# Side-chain replacements in a minibinder against a PIN family toxin

The target was a putative toxin-antitoxin system toxin component of the PIN family, from Desulfovibrionales.

Target sequence: MIVVIDTNVLVSGMINPHGPPGRLVDLLRSGALRLAVDDRILAEYVDVLNRPRLSRYFASTDLAQIVDYLRCGSMHVLVRRHIRDLPDQSDAPFLEVAMDAKVPLITGNIRHYPDEWRQECAILKPADFLNSLSDT

Starting binder sequence: NEEEERELRLLQLLVQALNGDGDEELRQEIIRAMEEVPEESGQEAVSIAAELFGPEAAFALLERLFDEAEDPALRRKMRAIMEAARREFQ

Predicted complex (target, then binder):
Amino acid sequence: MIVVIDTNVLVSGMINPHGPPGRLVDLLRSGALRLAVDDRILAEYVDVLNRPRLSRYFASTDLAQIVDYLRCGSMHVLVRRHIRDLPDQSDAPFLEVAMDAKVPLITGNIRHYPDEWRQECAILKPADFLNSLSDT
Amino acid sequence: NEEEERELRLLQLLVQALNGDGDEELRQEIIRAMEEVPEESGQEAVSIAAELFGPEAAFALLERLFDEAEDPALRRKMRAIMEAARREFQ
């Protein structure tokens, strides 16, 4: 199964391994879940994960290992359609990749994505996505 | 050490709430965790949460926690933490 996650979900899972974001990171490590990314998203992941202020709180993980997994284990997408006029335009890469790959976008902050985009792309909170997996 | 563990616990709880899964029980857990940390640790945890989720969302959560805290000494501590963390994002 392939999804897009925003950076906050990824970092949250590194900080708290026992909540829904942490369970998503576990699924990524096991290979049960894969990310769709592009160069912008991957660069943002690497930048945030390497901030010493944050990484000192990561629960028992080898940072190089997770970065290598993100680079080598992810589906790399070349986005063709570019979205404008988002409330926060920095969210555009995540939505663009999710729409191009036709996969869900997982975010803790659904209000960043106006209703018109939610009709074109499944946009879910971490807990809601995980609950959807237990129906299978 | 214990202070680092308490700071991490507070950060974990804040992150959980800000990912949209906070309920009353989680908010009460955060209030208790904020009471147990030094002010500097509370400030750092709140500042990291604000960096990750944006100051608007982080401080809206903190205001709600403040309104739900009953103890006057804790309320003063929480306000001091919020004011100190807020200066970073001005």
């Amino acid at each position: 199964m392939i999804v897009v996650i925003d950076t906050n979900v990824l970092v949250s899972g590194m900080i708290n391994p026992h909540g829904p974001p942490g369970r998503l990171v576990d699924l990524l490590r096991s290979g049960a879940l894969r990310l769709a990314v592009d160069d912008r998203i991957l660069a943002e992941y690497v930048d945030v994960l390497n901030r010493p202020r944050l990484s000192r709180y990561f629960a028992s993980t080898d940072l190089a290992q997770i970065v290598d997994y993100l680079r080598c284990g992810s589906m790399h997408v070349l986005v063709r359609r570019h979205i404008r006029d988002l409330p926060d335009q920095s969210d555009a890469p995540f939505l663009e990749v999710a729409m191009d790959a036709k996969v869900p976008l997982i975010t803790g902050n659904i209000r960043h994505y106006p209703d018109e985009w939610r009709q074109e792309c499944a946009i879910l909170k971490p807990a809601d996505f995980l609950n959807s997996l237990s129906d299978t | 050490n214990e202070e680092e563990e308490r700071e991490l616990r507070l950060l974990q709880l804040l992150v959980q709430a800000l990912n949209g899964d906070g309920d009353e029980e989680l908010r009460q857990e955060i209030i208790r965790a904020m009471e147990e940390v030094p002010e500097e640790s509370g400030q750092e945890a709140v500042s990291i949460a604000a960096e990750l989720f944006g100051p608007e969302a982080a401080f809206a959560l903190l205001e709600r926690l403040f309104d739900e805290a009953e103890d006057p000494a804790l309320r003063r501590k929480m306000r001091a933490i919020m004011e100190a963390a807020r200066r970073e994002f001005q």

All structures and outcomes here were computed, so calling a design stronger or weaker reflects a prediction about its interface and no measurement of affinity.

## Helices 1 and 3 beside the target's Arg53, Arg56 and Tyr57

The first design carried E44D, in binder helix 3, and the modelled interaction got weaker. Glu44 had formed a salt bridge with the target's Arg53, whereas Asp44 hardly reached that residue. Aspartate keeps the negative charge but is one methylene shorter, so side-chain length probably mattered here. The starting sequence remained the working design.

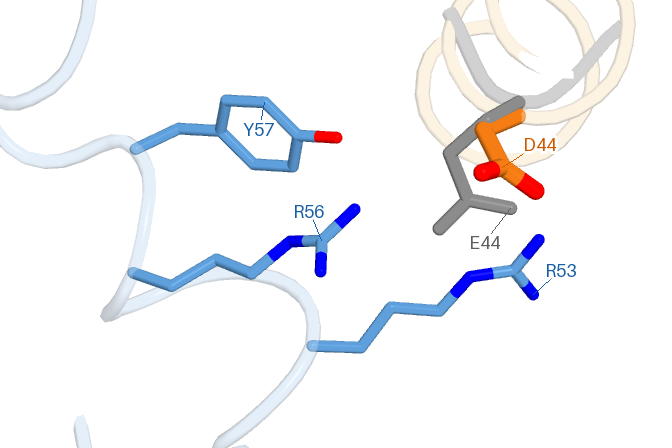
E44D, with the old side chain in gray, the new one in orange, and the target's Arg53, Arg56 and Tyr57 in blue. The close-ups each come from a single predicted structure, whose polar contacts are dashed; only those that persist from model to model count as bonds in the text.

S47A, a turn further along helix 3, left predicted affinity about the same. Serine and alanine both only grazed the target's Arg53, which suggested that the hydroxyl contributed little in this setting. The replacement was not carried forward.

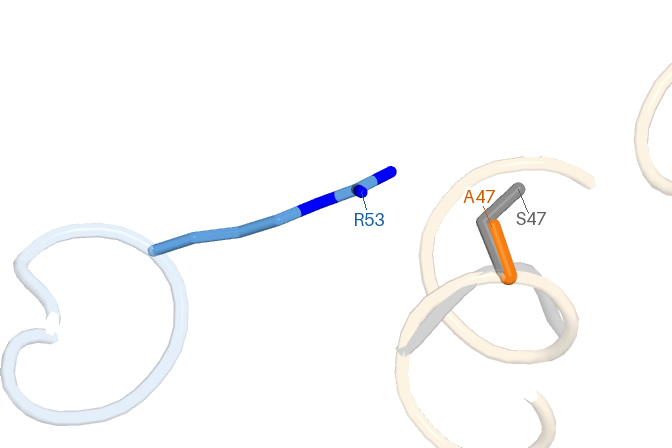
S47A beside the target's Arg53.

With E7Q, in helix 1, the design came out level in the prediction. Glu7 had made a salt bridge to the target's Arg56, and had both hydrogen bonded to and rested against its Tyr57. The neutral Gln7 kept only the hydrogen bond. The charge therefore seemed dispensable while a similarly shaped polar group still reached the tyrosine. The working design kept Glu7.

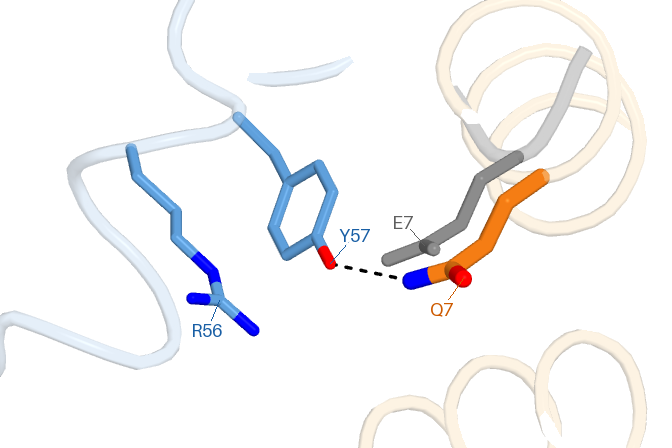
E7Q with Arg56 and Tyr57 of the target.

E44W was predicted to weaken binding greatly. Tryptophan traded the salt bridge to the target's Arg53 for packing against Arg53 and Tyr57. Nearby, the binder's Ser47 gained a hydrogen bond to Arg53, but its Glu7 lost both the salt bridge to target Arg56 and its packing against Tyr57. The bulky indole may have disturbed the patch that helices 1 and 3 shared, and it was dropped.

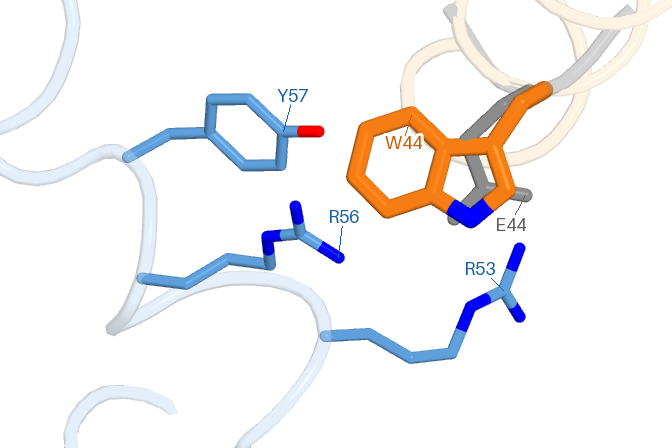
E44W among target residues Arg53, Arg56 and Tyr57.

## Helix 1 and its adjoining loop along the target's Ser12 to Pro21

Predicted affinity fell with V15Q, in helix 1. Val15 had sat against the target's Ser12, and Gln15 touched both Ser12 and Ile15 of the target. Despite its wider reach, the amide gained no hydrogen bond across the interface. A plausible cost was taking a polar group out of water at a site suited to a compact hydrophobic one.

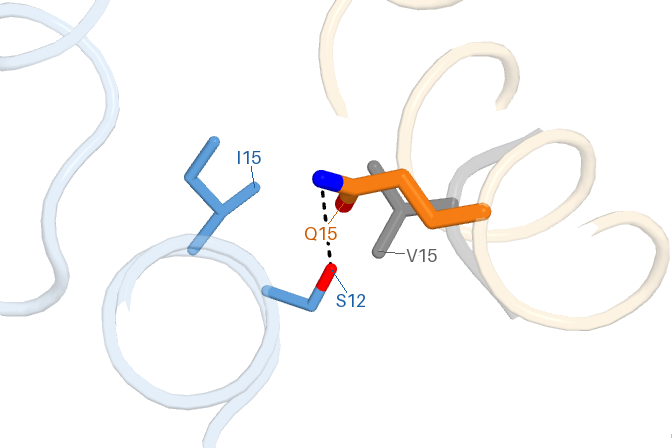
V15Q next to the target's Ser12 and Ile15.

The design with Q12W, a turn earlier on that helix, came out behind in the prediction. Like glutamine, tryptophan hydrogen bonded to the backbone of the target's Ile15 and lay against Ile15 and Asn16, and it also reached His18. Over in helix 3, however, the binder's Leu52 lost its backbone hydrogen bond to target Asn8 and its contact with target Leu54. Fitting in the large ring may have shifted how the binder sat.

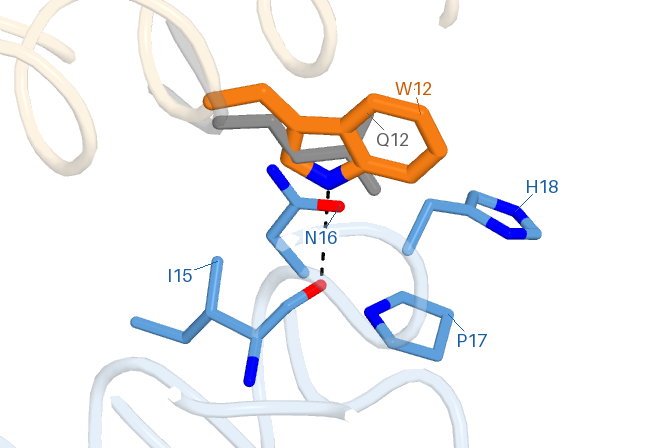
Q12W alongside target residues Ile15, Asn16, Pro17 and His18.

Q16R, also in helix 1, weakened the modelled interaction. The binder's Gln16 had made only glancing contact with the target's Asn16, and arginine did no more. The contacts did not explain the decline.

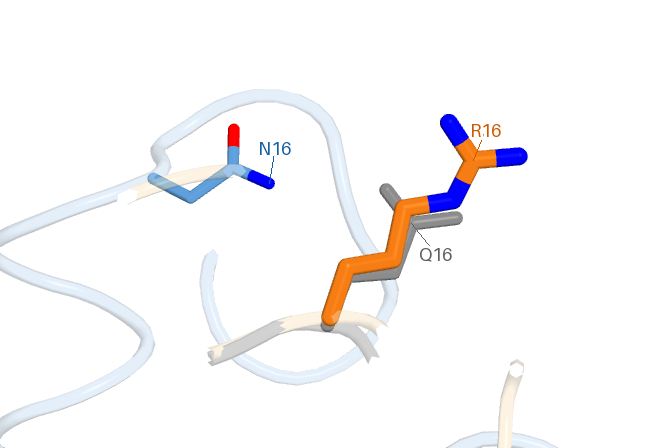
Q16R near Asn16 of the target.

G20F, in the loop after helix 1, lowered predicted affinity. Gly20 had lain just within reach of the target's Gly108 and Lys125. Phe20 instead leaned on target Pro21, while the binder's Glu44 gained packing against target Arg53. The added contacts did not account for the result. Glycine allows backbone angles that phenylalanine disfavors, so loop strain was one possibility. None of these replacements entered the working design.

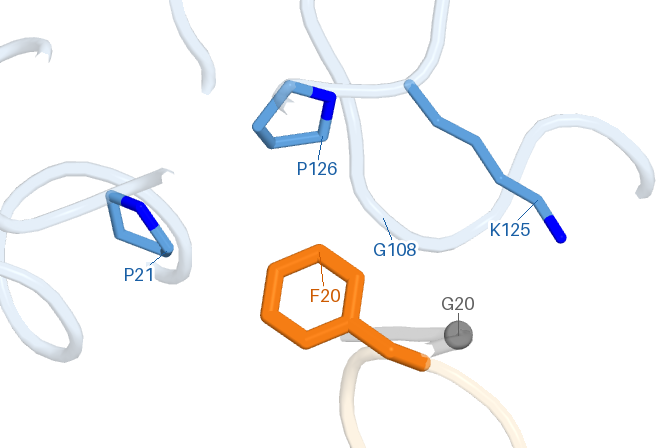
G20F with the target's Pro21, Gly108, Lys125 and Pro126.

## The target-facing sides of helices 1 and 3

I48N, in helix 3, was predicted to weaken binding. Ile48 had nestled against the target's Arg53, Leu54 and Tyr57, and Asn48 retained only Leu54. The binder also lost the packing of Glu7 against Tyr57, the salt bridge from Glu51 to Arg53, and the backbone hydrogen bond from Leu52 to target Asn8. A polar amide was probably a poor match for a surface formed by a leucine, an aromatic ring and an arginine's hydrocarbon stem.

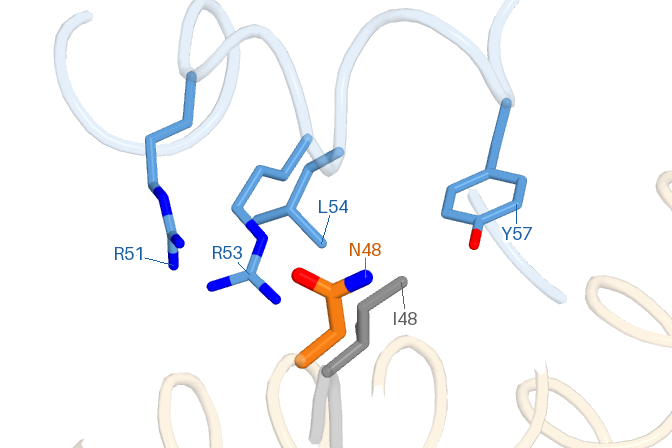
I48N amid target residues Arg51, Arg53, Leu54 and Tyr57.

With Q16W, in helix 1, predicted affinity rose. Where glutamine had merely brushed the target's Asn16, tryptophan lay against its Gly19 and Pro20. The binder's Gln12 also gained a backbone hydrogen bond to target Asn16. Glycine leaves the main chain exposed, and proline rings pair well with aromatic faces, so the flat indole probably suited a surface that neither glutamine nor arginine had engaged. This became the working design.

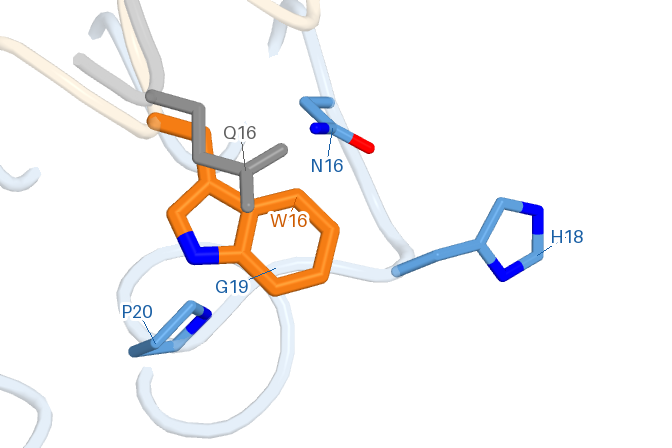
Q16W with the target's Asn16, His18, Gly19 and Pro20.

Q12S, made on that background, came out behind in the prediction. Serine kept the backbone hydrogen bond and the contact with the target's Asn16, but no longer touched target Ile15 or bonded to its backbone. The binder's Leu52 also lost its backbone hydrogen bond to target Asn8. Taken with Q12W, this suggested that glutamine offered enough length to reach Ile15 without disruptive bulk, and it stayed.

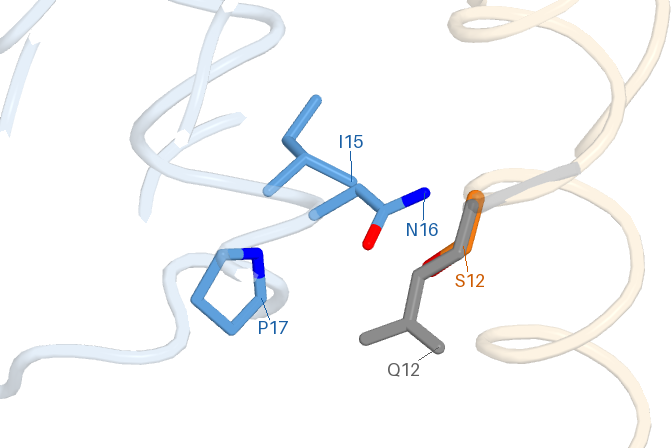
Q12S beside Ile15, Asn16 and Pro17 of the target.

E44R, in helix 3, left the modelled interaction essentially unchanged. In the working design, Glu44 had salt bridges to the target's Arg53 and Arg56. Arginine gave these up and put a positive charge near Arg56, so the contacts alone did not explain the tolerance. Since aspartate and tryptophan had both fared worse, a long, flexible, polar side chain may have mattered more than the sign of its charge. Glu44 was retained.

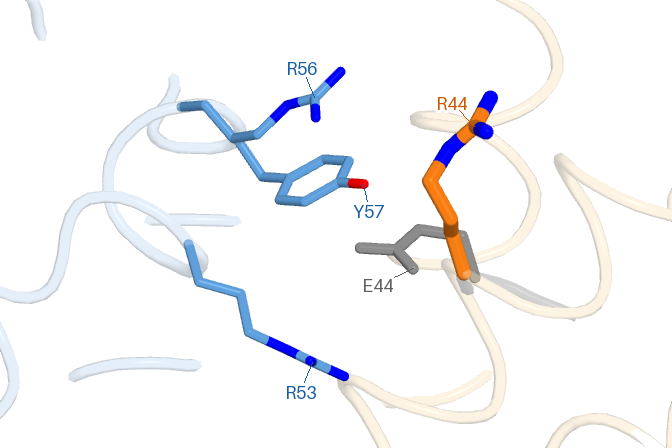
E44R near the target's Arg53, Arg56 and Tyr57.

Predicted affinity fell sharply with V15A, in helix 1. Val15 by now contacted both Ser12 and Ile15 of the target, while alanine scarcely met Ser12. The binder's Gln12 lost its backbone hydrogen bond to target Asn16, and its Asn19 came away from target Pro21. With glutamine also unfavorable here, valine appeared to supply the nonpolar volume that seated this stretch of helix.

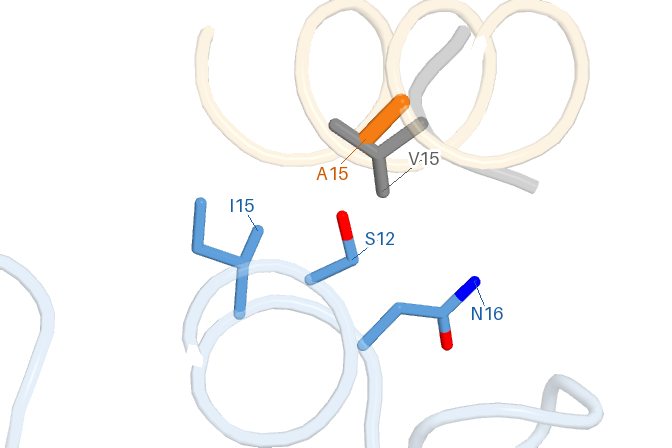
V15A with target residues Ser12, Ile15 and Asn16.

I48A, in helix 3, was predicted to strengthen binding. Alanine stayed against the target's Arg53 and Tyr57 but no longer reached Leu54. The binder's Ser47 now pressed against Arg53, and its Glu51 against both Arg51 and Arg53 of the target. The salt bridge from Glu44 to Arg53 disappeared, as did the backbone hydrogen bond from Leu52 to target Asn8.

A small, helix-favoring residue may have let helix 3 settle against the arginines without the polar group that asparagine had introduced, although I48N was tried before Trp16 was present. The working design became Q16W/I48A.

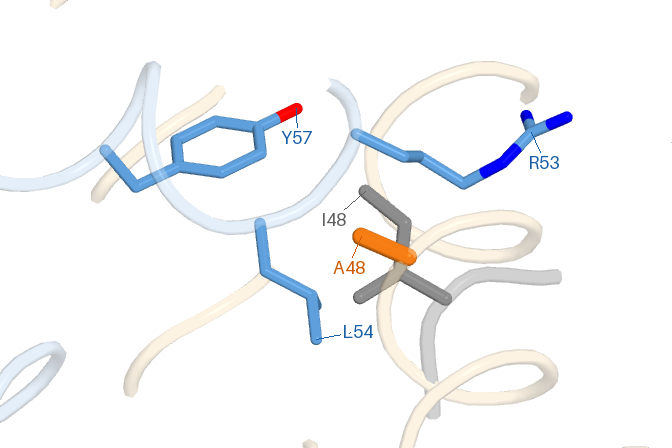
I48A facing the target's Arg53, Leu54 and Tyr57.

## Helix 4 and the contacts around the target's Asn8 and Tyr57

L61V, in helix 4, made no appreciable difference to predicted affinity. Neither leucine nor valine held a lasting contact with the target, consistent with a conservative change away from the interface. The working design kept Leu61.

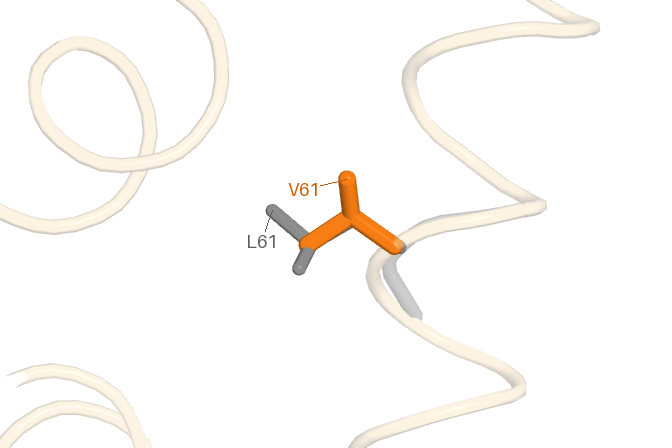
L61V, with no target residue near enough to be drawn.

The modelled interaction got weaker with L52M, in helix 3. Leu52 had fitted against the target's Asn8, Val11 and Leu54. Methionine kept the latter two, extended to target Ser12 and Ile15, and exchanged packing against Asn8 for a backbone hydrogen bond to it. Meanwhile, the binder's Gln12 lost its backbone hydrogen bond to target Asn16. That loss, or the cost of ordering a more flexible side chain, may have outweighed the gains, and leucine stayed.

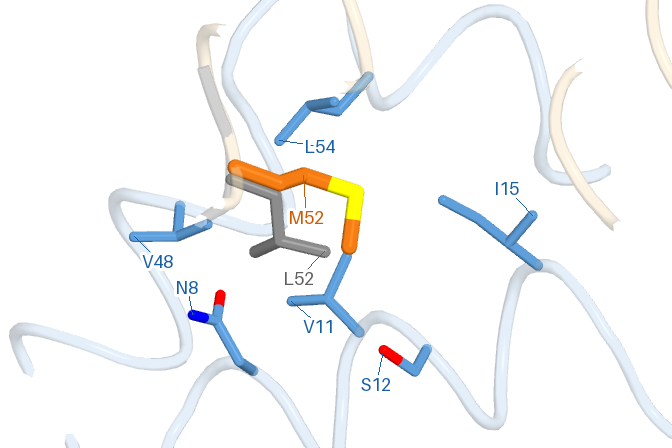
L52M among target residues Asn8, Val11, Ser12, Ile15, Val48 and Leu54.

The design with E7Y, in helix 1, came out far behind in the prediction. Tyrosine still touched the target's Tyr57, but lacked the hydrogen bond to it and the salt bridge to Arg56. In helix 3, Glu44 regained its salt bridge to target Arg53, while Ser47 lost its packing against Arg53 and Glu51 its packing against target Arg51. Because glutamine had earlier been tolerated without the charge, the missing hydrogen bond or the ring's bulk seemed the likelier cause.

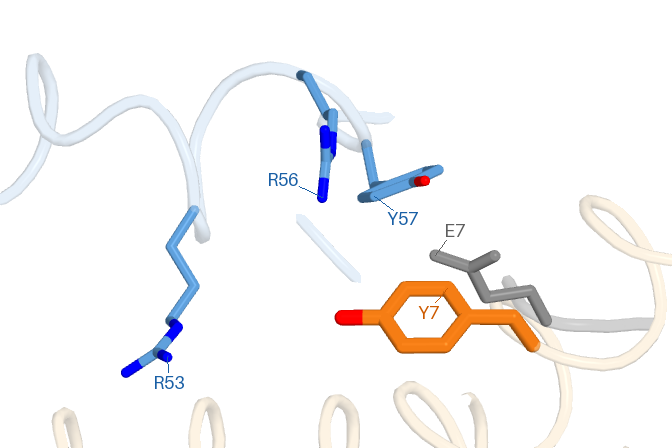
E7Y with Arg53, Arg56 and Tyr57 of the target.

## The whole interface

The best design overall was Q16W/I48A, whose predicted affinity was far above that of the start. Its interface was modelled with confidence and included a salt bridge from the binder's Asp21 to the target's Lys125, which could not be assigned to either replacement.

Final binder sequence: NEEEERELRLLQLLVWALNGDGDEELRQEIIRAMEEVPEESGQEAVSAAAELFGPEAAFALLERLFDEAEDPALRRKMRAIMEAARREFQ

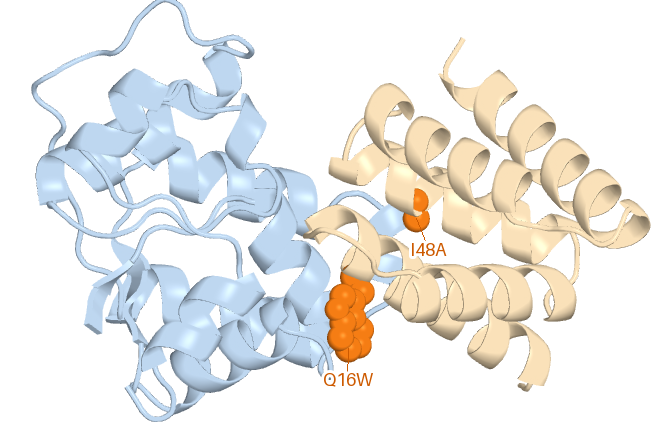
The final complex, with the target in pale blue, the binder in pale orange, and the side chains changed by Q16W/I48A as orange spheres.

Along binder helix 1, the predictions favored a glutamine at position 12 to reach the backbone of the target's Ile15, a compact hydrophobic valine at 15 against its Ser12 and Ile15, and a broad aromatic tryptophan at 16 over its Gly19 and Pro20. Position 7 accepted glutamate or glutamine, both of which hydrogen bonded to target Tyr57.

Along helix 3, they favored a small nonpolar residue at 48, leucine at 52 against the target's Val11 and Leu54, and a long polar side chain of either charge at 44. Elsewhere on the binder, Leu8 and Leu11 covered target Tyr57, Asn19 hydrogen bonded to target Ser12, Phe53 met target Asn8, and Glu51 and Glu88 paired with target Arg53, though none of these positions was varied.

The predictions argued against the large aromatics tried at binder positions 7, 12, 20 and 44, shorter side chains at 12, 15 and 44, polar amides at 15 and 48, arginine at 16 and methionine at 52. Touching more of the target was no guarantee of higher predicted affinity, and the favored replacements were ones that appeared to suit their own patch while helping neighboring residues engage.